# Tuning a helical minibinder against a plant repeat protein

A lone arginine sits in a loop at one end of this binding site, close to a lysine. From that positively charged corner, the site runs along a helical surface of alanines, glycines, leucines and tyrosines. The target is the pentacotripeptide-repeat region of a PRORP domain-containing protein from Pentapetalae.

Target sequence: MIEKKGVSGARYAFELLVNAYCCKNRAMDACNLLHDYVRQNHLCPWQTTYKVLISKLLVQGAFKDALNLLGLMQSHGIPPHIDPFFEFVSKSGTGDDAIAFMNAMTTKKFPSISVALRLFKALFKAQRHDEAQDFLSNIPIYIRNRDDVLNLFCSKKFSKDTTTTTVSV

Starting design, a 64-residue minibinder: MEELIRMLRALRAMIAFFEDWLAQVPDPNSPLARQIRRLLKKLKDIAQEYYEDIVREIREAENN

Predicted structure:
Amino acid sequence: MIEKKGVSGARYAFELLVNAYCCKNRAMDACNLLHDYVRQNHLCPWQTTYKVLISKLLVQGAFKDALNLLGLMQSHGIPPHIDPFFEFVSKSGTGDDAIAFMNAMTTKKFPSISVALRLFKALFKAQRHDEAQDFLSNIPIYIRNRDDVLNLFCSKKFSKDTTTTTVSV
Amino acid sequence: MEELIRMLRALRAMIAFFEDWLAQVPDPNSPLARQIRRLLKKLKDIAQEYYEDIVREIREAENN
């Protein structure tokens, strides 16, 4: 089978350009370059190139731009690396960032329940209960009424209201 | 300094790869040729910035 050597070279060149821009703290220029290249050529960079750029953008606090790249990955069928987004929301992001991330991870039909549960757990672990309650009121009713979601909120309330020390393993 | 030199060397290698490929494209006005030239411009622009950084660091080291 005759493969186009230029396709592999183009993807490598983009990884190199992204790394070069990121090393100079110009992740936004790399982001703009990637968007332009993907739009014009319908050729996606490697998943690892997206991962490097998203990580740099999140470190710089450019959450919206990282979400746009996540959306681009999803539209091209590239599995996203979502762990850094949970870490950002848990450590420095807001409840509004959590809502934006949840919406960005939504399939065209339904938001992902696993993403919602992870965001609730991250907020509770950070003791951000008011933001967790606000997030709960902003998600669709079919997620809100799930037993595992309700149990999570009841479990956190019981931990606050009682001295139950039983560890679930 | 060593990271700057490593990056510049990698960028120049990639420029050489695409320049060789462009020379093999039969139609210089084809969409492919235009795409290669656009990528080459980006590679050359950032490579020039790395070169200027290296020169600046050498000049600063000589003044200290």

The binder's first helix lies along the target from G6 to A20. Its second reaches from target Q40 and N41, across L17 and Y21, to the charged K24 and R26. Each trial makes one or two substitutions in the baseline, the best design so far. All structures and outcomes here are computed rather than measured, with each design judged at its predicted interface.

Trial 1. The binder changes from R to E at position 6 and M to L at position 7. R6 has no lasting contact with the target, while M7 rests on target N19 and A20. The pair is predicted to destabilize the complex. L7 keeps only A20, and binder L11 loses target L16. Thinner packing may be responsible, though the two substitutions are not separated here.

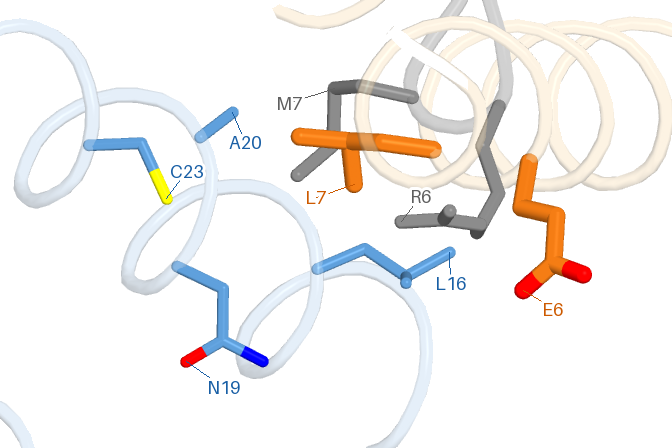
M to L at position 7 and R to E at position 6, with old side chains in gray, new ones in orange, and target L16, N19, A20 and C23 in blue. Here and below, any dashes link polar atoms that lie close in one sampled model; only those that persist from model to model count as bonds in the text.

Trial 2. Y to R at position 50 replaces a ring that lies against target A20 and K24 and hydrogen-bonds to the A20 backbone. Predicted affinity is far lower. The binder can no longer be placed reliably, so its new contacts are unknown. A plausible cause is the added positive charge near target K24 and R26.

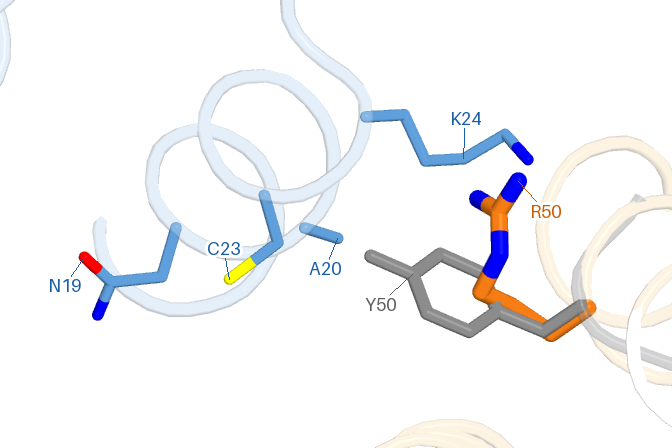
Y to R at position 50, overlaid on the earlier design's pose beside target A20 and K24.

Trial 3. R to N at position 38 comes with I to A at position 46. R38 hydrogen-bonds to target Q40, and I46 touches target Y21. Together they are expected to reduce affinity, and the modelled pose is uncertain. Both side chains become shorter, so either could fall out of reach of its partner.

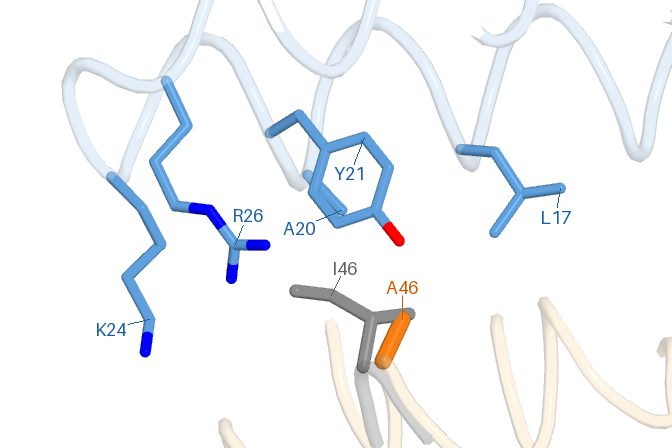
I to A at position 46, with target L17, Y21 and K24.

Trial 4. I to R at position 46 changes the same neighbor of target Y21, this time alone. It is predicted to be strongly deleterious, and no dependable pose emerges. Arginine probably gives up compact hydrophobic packing while bringing a like charge toward target K24 and R26.

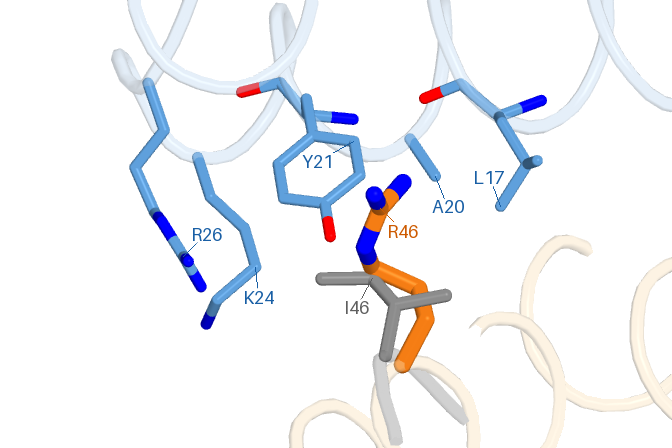
I to R at position 46, overlaid on the earlier design's pose beside target Y21, K24 and R26.

Trial 5. W to Y at position 21 exchanges the aromatic ring that covers target G6. The substitution is predicted to stabilize the complex greatly, and it enters the baseline. Binder Y21 still covers G6, but also touches target I2 and hydrogen-bonds to its backbone. Binder M14 gains target G9, and binder L32 gains target G6 and V7. The smaller ring may let both helices settle closer, with its hydroxyl supplying a polar anchor.

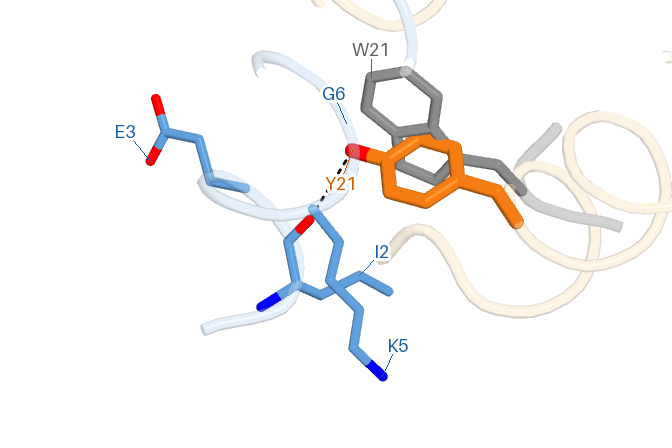
W to Y at position 21, with target I2, E3, K5 and G6.

Trial 6. The substitutions are F to N at position 17 and L to N at position 39. F17 grazes target K5 and G9, while L39 sits against target A10 and Y37, with a backbone hydrogen bond to Y37. Predicted affinity is lower. N17 makes no persistent contact, N39 only brushes the surface, and binder Y21 loses its hydrogen bond. Small polar amides are probably a poor match for this largely nonpolar stretch.

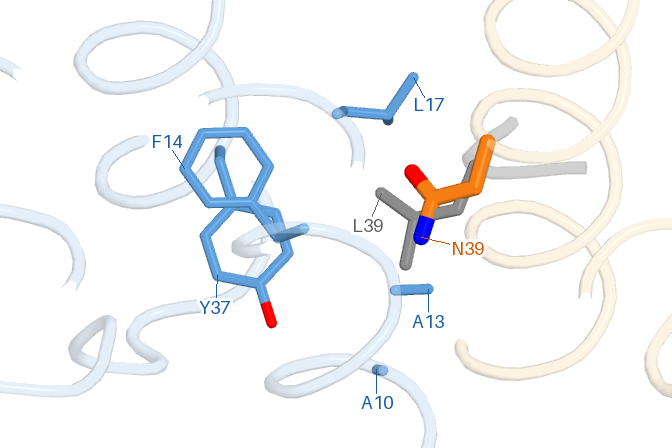
L to N at position 39, with target A10, A13, L17 and Y37.

Trial 7. A to F at position 10 is paired with Q to P at position 35. Binder A10 touches target L16, and Q35 touches target Y37. The combination is predicted to be neutral, so the baseline stays. Both new residues keep the same partners. Proline often disrupts helices, but may be tolerated here because it lies near the start of the second one.

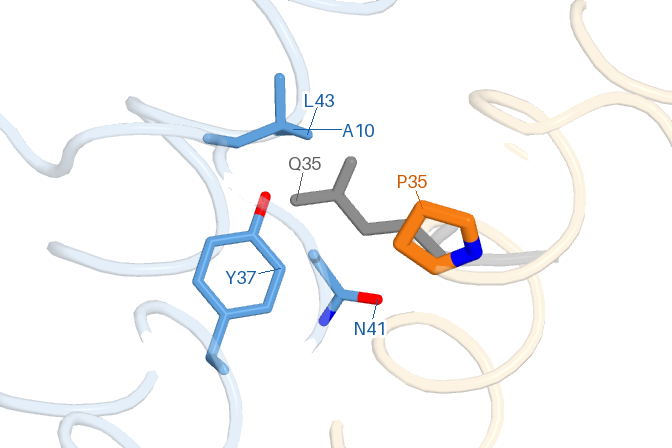
Q to P at position 35, with target A10, Y37 and N41.

Trial 8. Q to K at position 35 accompanies Y to W at position 50. Q35 leans on target Y37, and Y50 meets target A20 and K24, hydrogen-bonding to the A20 backbone. Expected affinity is about the same. K35 forms hydrogen bonds with target Y37 and N41, while W50 spreads over target L17, A20 and Y21. These gains may be offset by the loss of hydrogen bonds from binder positions 39 and 50.

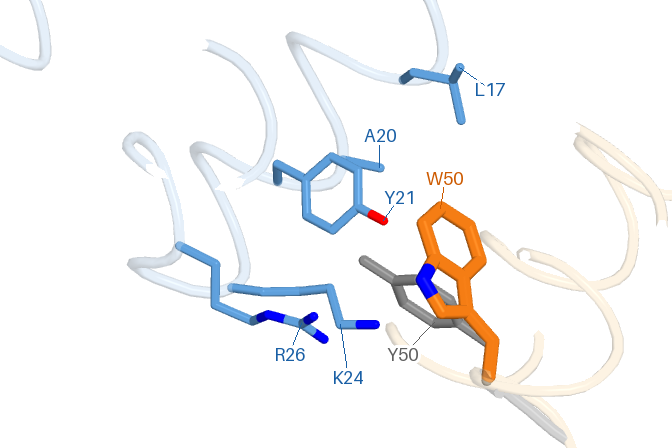
Y to W at position 50, with the old binder overlaid on the new pose near target L17, A20 and Y21.

Trial 9. A to K at position 10 lengthens a side chain that touches target L16. The predicted stability of the complex is essentially unchanged. K10 also touches L16, probably through its hydrocarbon stem, which would leave the charged tip in water.

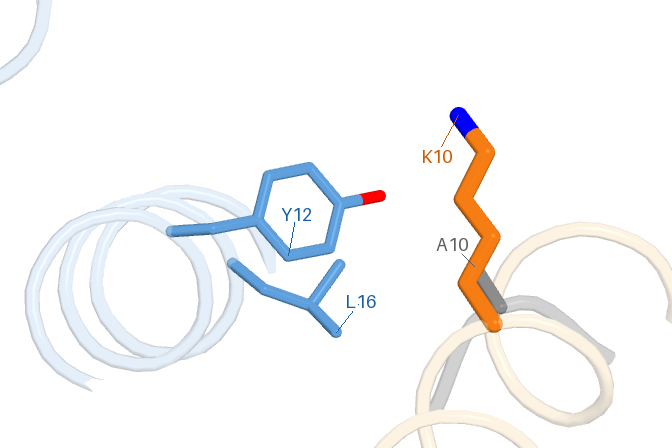
A to K at position 10, with target Y12 and L16.

Trial 10. M to L at position 7, now alone, alters the contact with target N19 and A20. It is predicted to be neutral. L7 shifts to target C23, apparently an even trade. This hints that E6 contributes to the loss in trial 1, although the baselines differ.

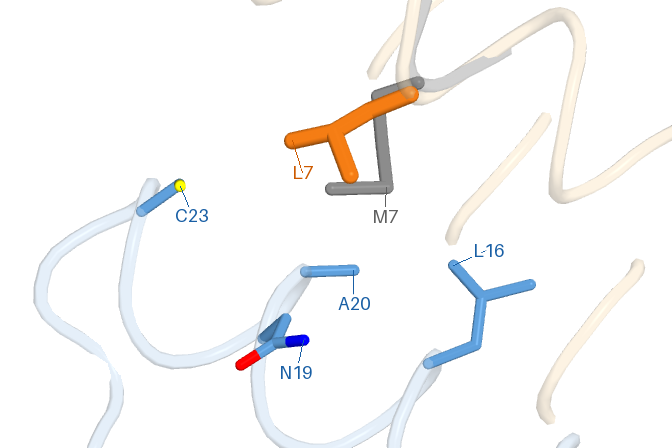
M to L at position 7, with target N19, A20 and C23.

Trial 11. M to A at position 14 is combined with Y to W at position 21. M14 spans target G9, Y12, A13 and L16, and binder Y21 engages target I2 and G6. The pair is expected to reduce affinity sharply. A14 hardly reaches the target, W21 keeps only G6, and binder L32 loses target G6 and V7. Reversing trial 5 probably explains much of this, leaving the cost of alanine unclear.

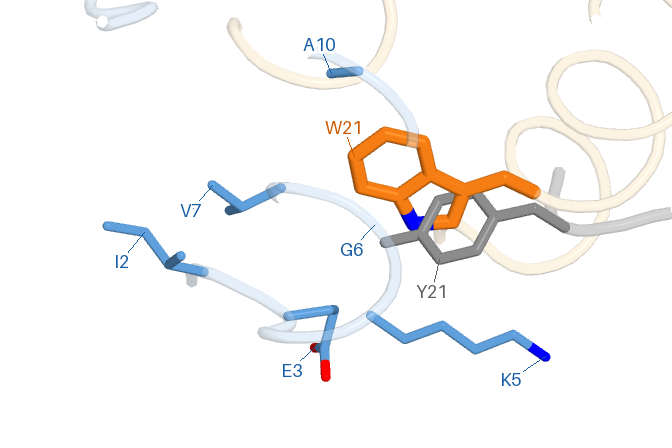
Y to W at position 21, with target I2, G6 and V7.

Trial 12. L to M at position 43 swaps one hydrophobic residue for another against target L17. Predicted affinity holds steady. M43 keeps L17 and adds target A13, while binder M14 loses target L16. The packing seems to be redistributed without net gain.

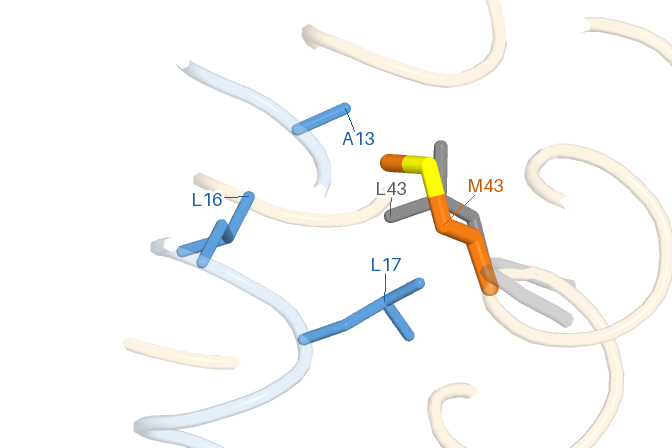
L to M at position 43, with target A13, L16 and L17.

Trial 13. Y to M at position 21 replaces the ring that covers target G6 and bonds to the I2 backbone. This is predicted to destabilize the complex severely. M21 touches only G6, and the contacts that binder M14 and L32 gain in trial 5 disappear. Since methionine and tryptophan share this pattern, tyrosine's particular shape and hydroxyl likely matter more than hydrophobicity alone.

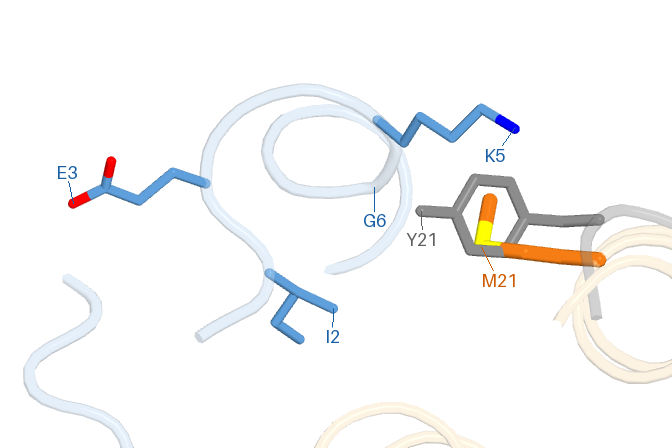
Y to M at position 21, with target I2, E3, K5 and G6.

Trial 14. Y to Q at position 50 puts an amide where a ring meets target A20 and K24. The effect is predicted to be neutral. Q50 hydrogen-bonds to K24, which may compensate for the lost contacts. An aromatic ring thus seems optional here, supporting charge as the problem in trial 2.

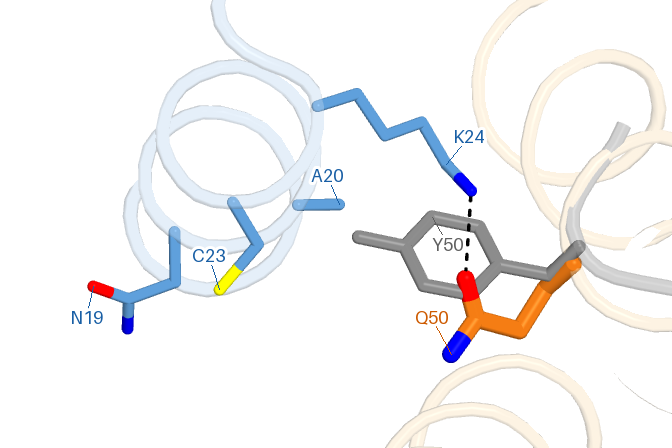
Y to Q at position 50, with target A20 and K24.

Trial 15. F to N at position 18 comes with L to T at position 39. F18 covers target G9, A10 and A13, and L39 contacts target A10 and Y37. Predicted affinity is much lower. T39 hydrogen-bonds to Y37, but N18 only skims G9 and A13, and binder M7, M14 and L32 all lose some packing. Such small target residues probably need a large nonpolar side chain to cover them.

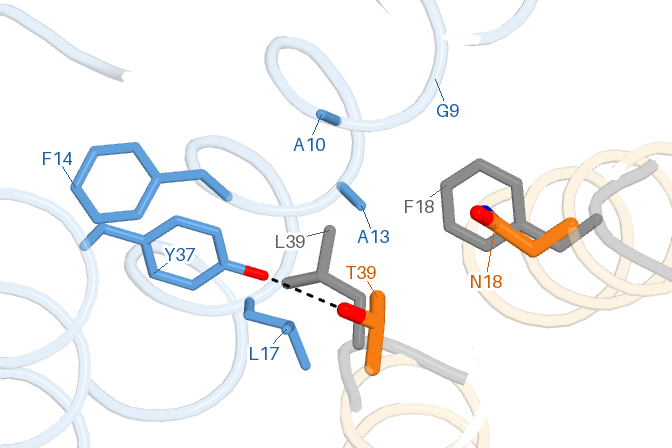
L to T at position 39 and F to N at position 18, with target G9, A10, A13 and Y37.

Trial 16. The binder takes L to A at position 43 and I to E at position 46. Binder L43 rests on target L17, and I46 on target Y21 and K24. The combination is predicted to be highly deleterious. E46 keeps Y21 and forms a salt bridge with target R26, but A43 scarcely reaches L17, and binder M14 loses target G9 and Y12. The new charge pair apparently cannot repay the lost packing, though either substitution could be the main cause.

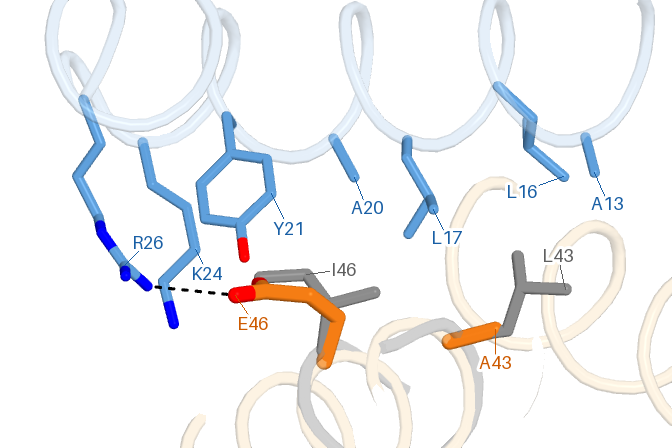
I to E at position 46 and L to A at position 43, with target L17, Y21, K24 and R26.

Trial 17. M to F at position 14 changes the residue spanning target G9, Y12, A13 and L16. Affinity is expected to stay about level. F14 covers the same patch, suggesting that either large hydrophobic side chain will serve. Binder Y21 loses its hydrogen bond, so that bond is unlikely to be tyrosine's whole advantage.

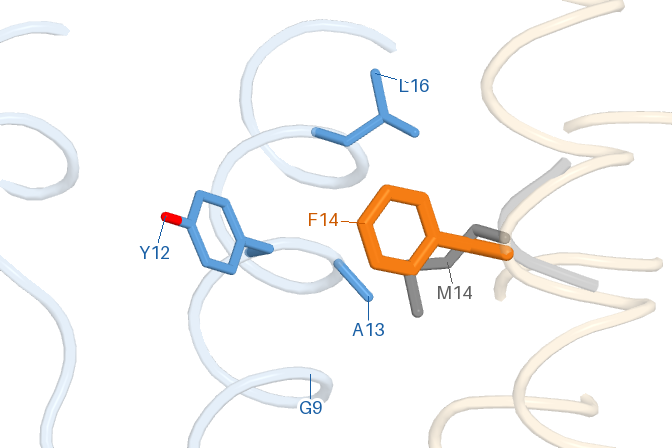
M to F at position 14, with target G9, Y12, A13 and L16.

Trial 18. F to M at position 18 is paired with L to T at position 39. F18 lies over target G9, A10 and A13, and L39 against target A10 and Y37. The pair is predicted to be neutral. Both new residues settle on A13, and their sparser contacts do not explain the tolerance. Trial 15 differs only at position 18, so methionine is strongly favored over asparagine there, presumably for its nonpolar bulk.

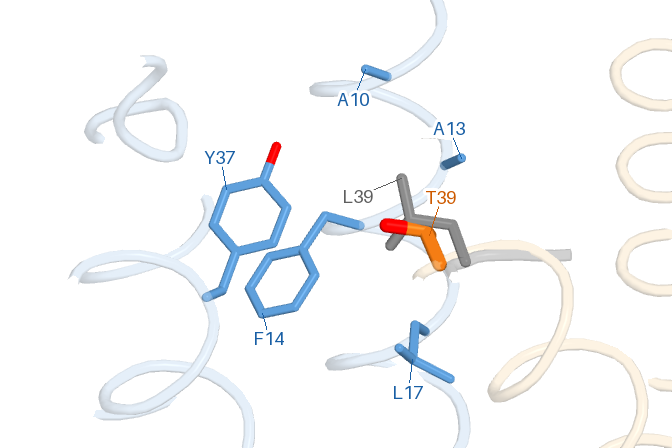
L to T at position 39, with target A10, A13 and Y37.

Trial 19. A to K at position 10 comes with Q to L at position 35. Binder A10 touches target L16, and Q35 touches target Y37. The pair is expected to enhance affinity, and both substitutions join the baseline. K10 keeps L16, while L35 fits against target A10, Y37 and N41. Binder R38 gains a salt bridge with target D36 and a backbone hydrogen bond to Y37, and binder L39 reaches target F14. Because K10 alone is neutral in trial 9, leucine's broader hydrophobic packing is the likelier source of the gain.

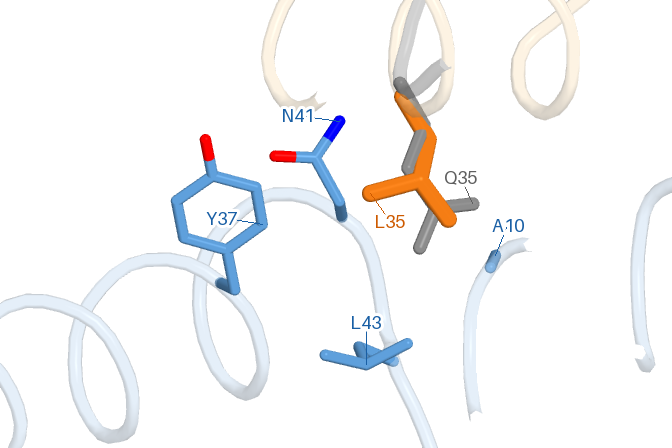
Q to L at position 35, with target A10, Y37 and N41.

The best design overall comes from trial 19 and carries A to K at position 10, W to Y at position 21 and Q to L at position 35. Its interface is modelled with confidence, and its predicted affinity is far higher than that of the starting design.

Final sequence: MEELIRMLRKLRAMIAFFEDYLAQVPDPNSPLARLIRRLLKKLKDIAQEYYEDIVREIREAENN

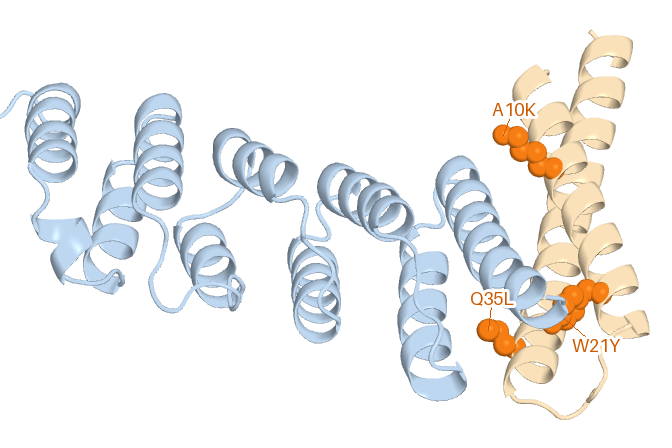
The final complex, with the target in pale blue, the binder in pale orange, and side chains that differ from the start as orange spheres.

What does this target want from a binder? On the first helix, the predictions favor tyrosine at position 21, against target I2 and G6, well ahead of tryptophan or methionine. Large nonpolar residues, either methionine or phenylalanine, suit positions 14 and 18 over the target's glycines and alanines. Positions 7 and 10 appear more forgiving.

On the second helix, they favor leucine at position 35 beside target Y37, leucine or methionine at 43 against target L17, and isoleucine at 46 against target Y21. Position 39 suits leucine and can accommodate threonine, while position 50 accepts several uncharged side chains. Around this core, binder R38, E49 and D53 form salt bridges with target D36, R26 and K24 respectively, although no trial isolates their value. The predictions argue against arginine at positions 46 and 50, near the target's positive corner, and against trading the central hydrophobic residues for alanine or asparagine.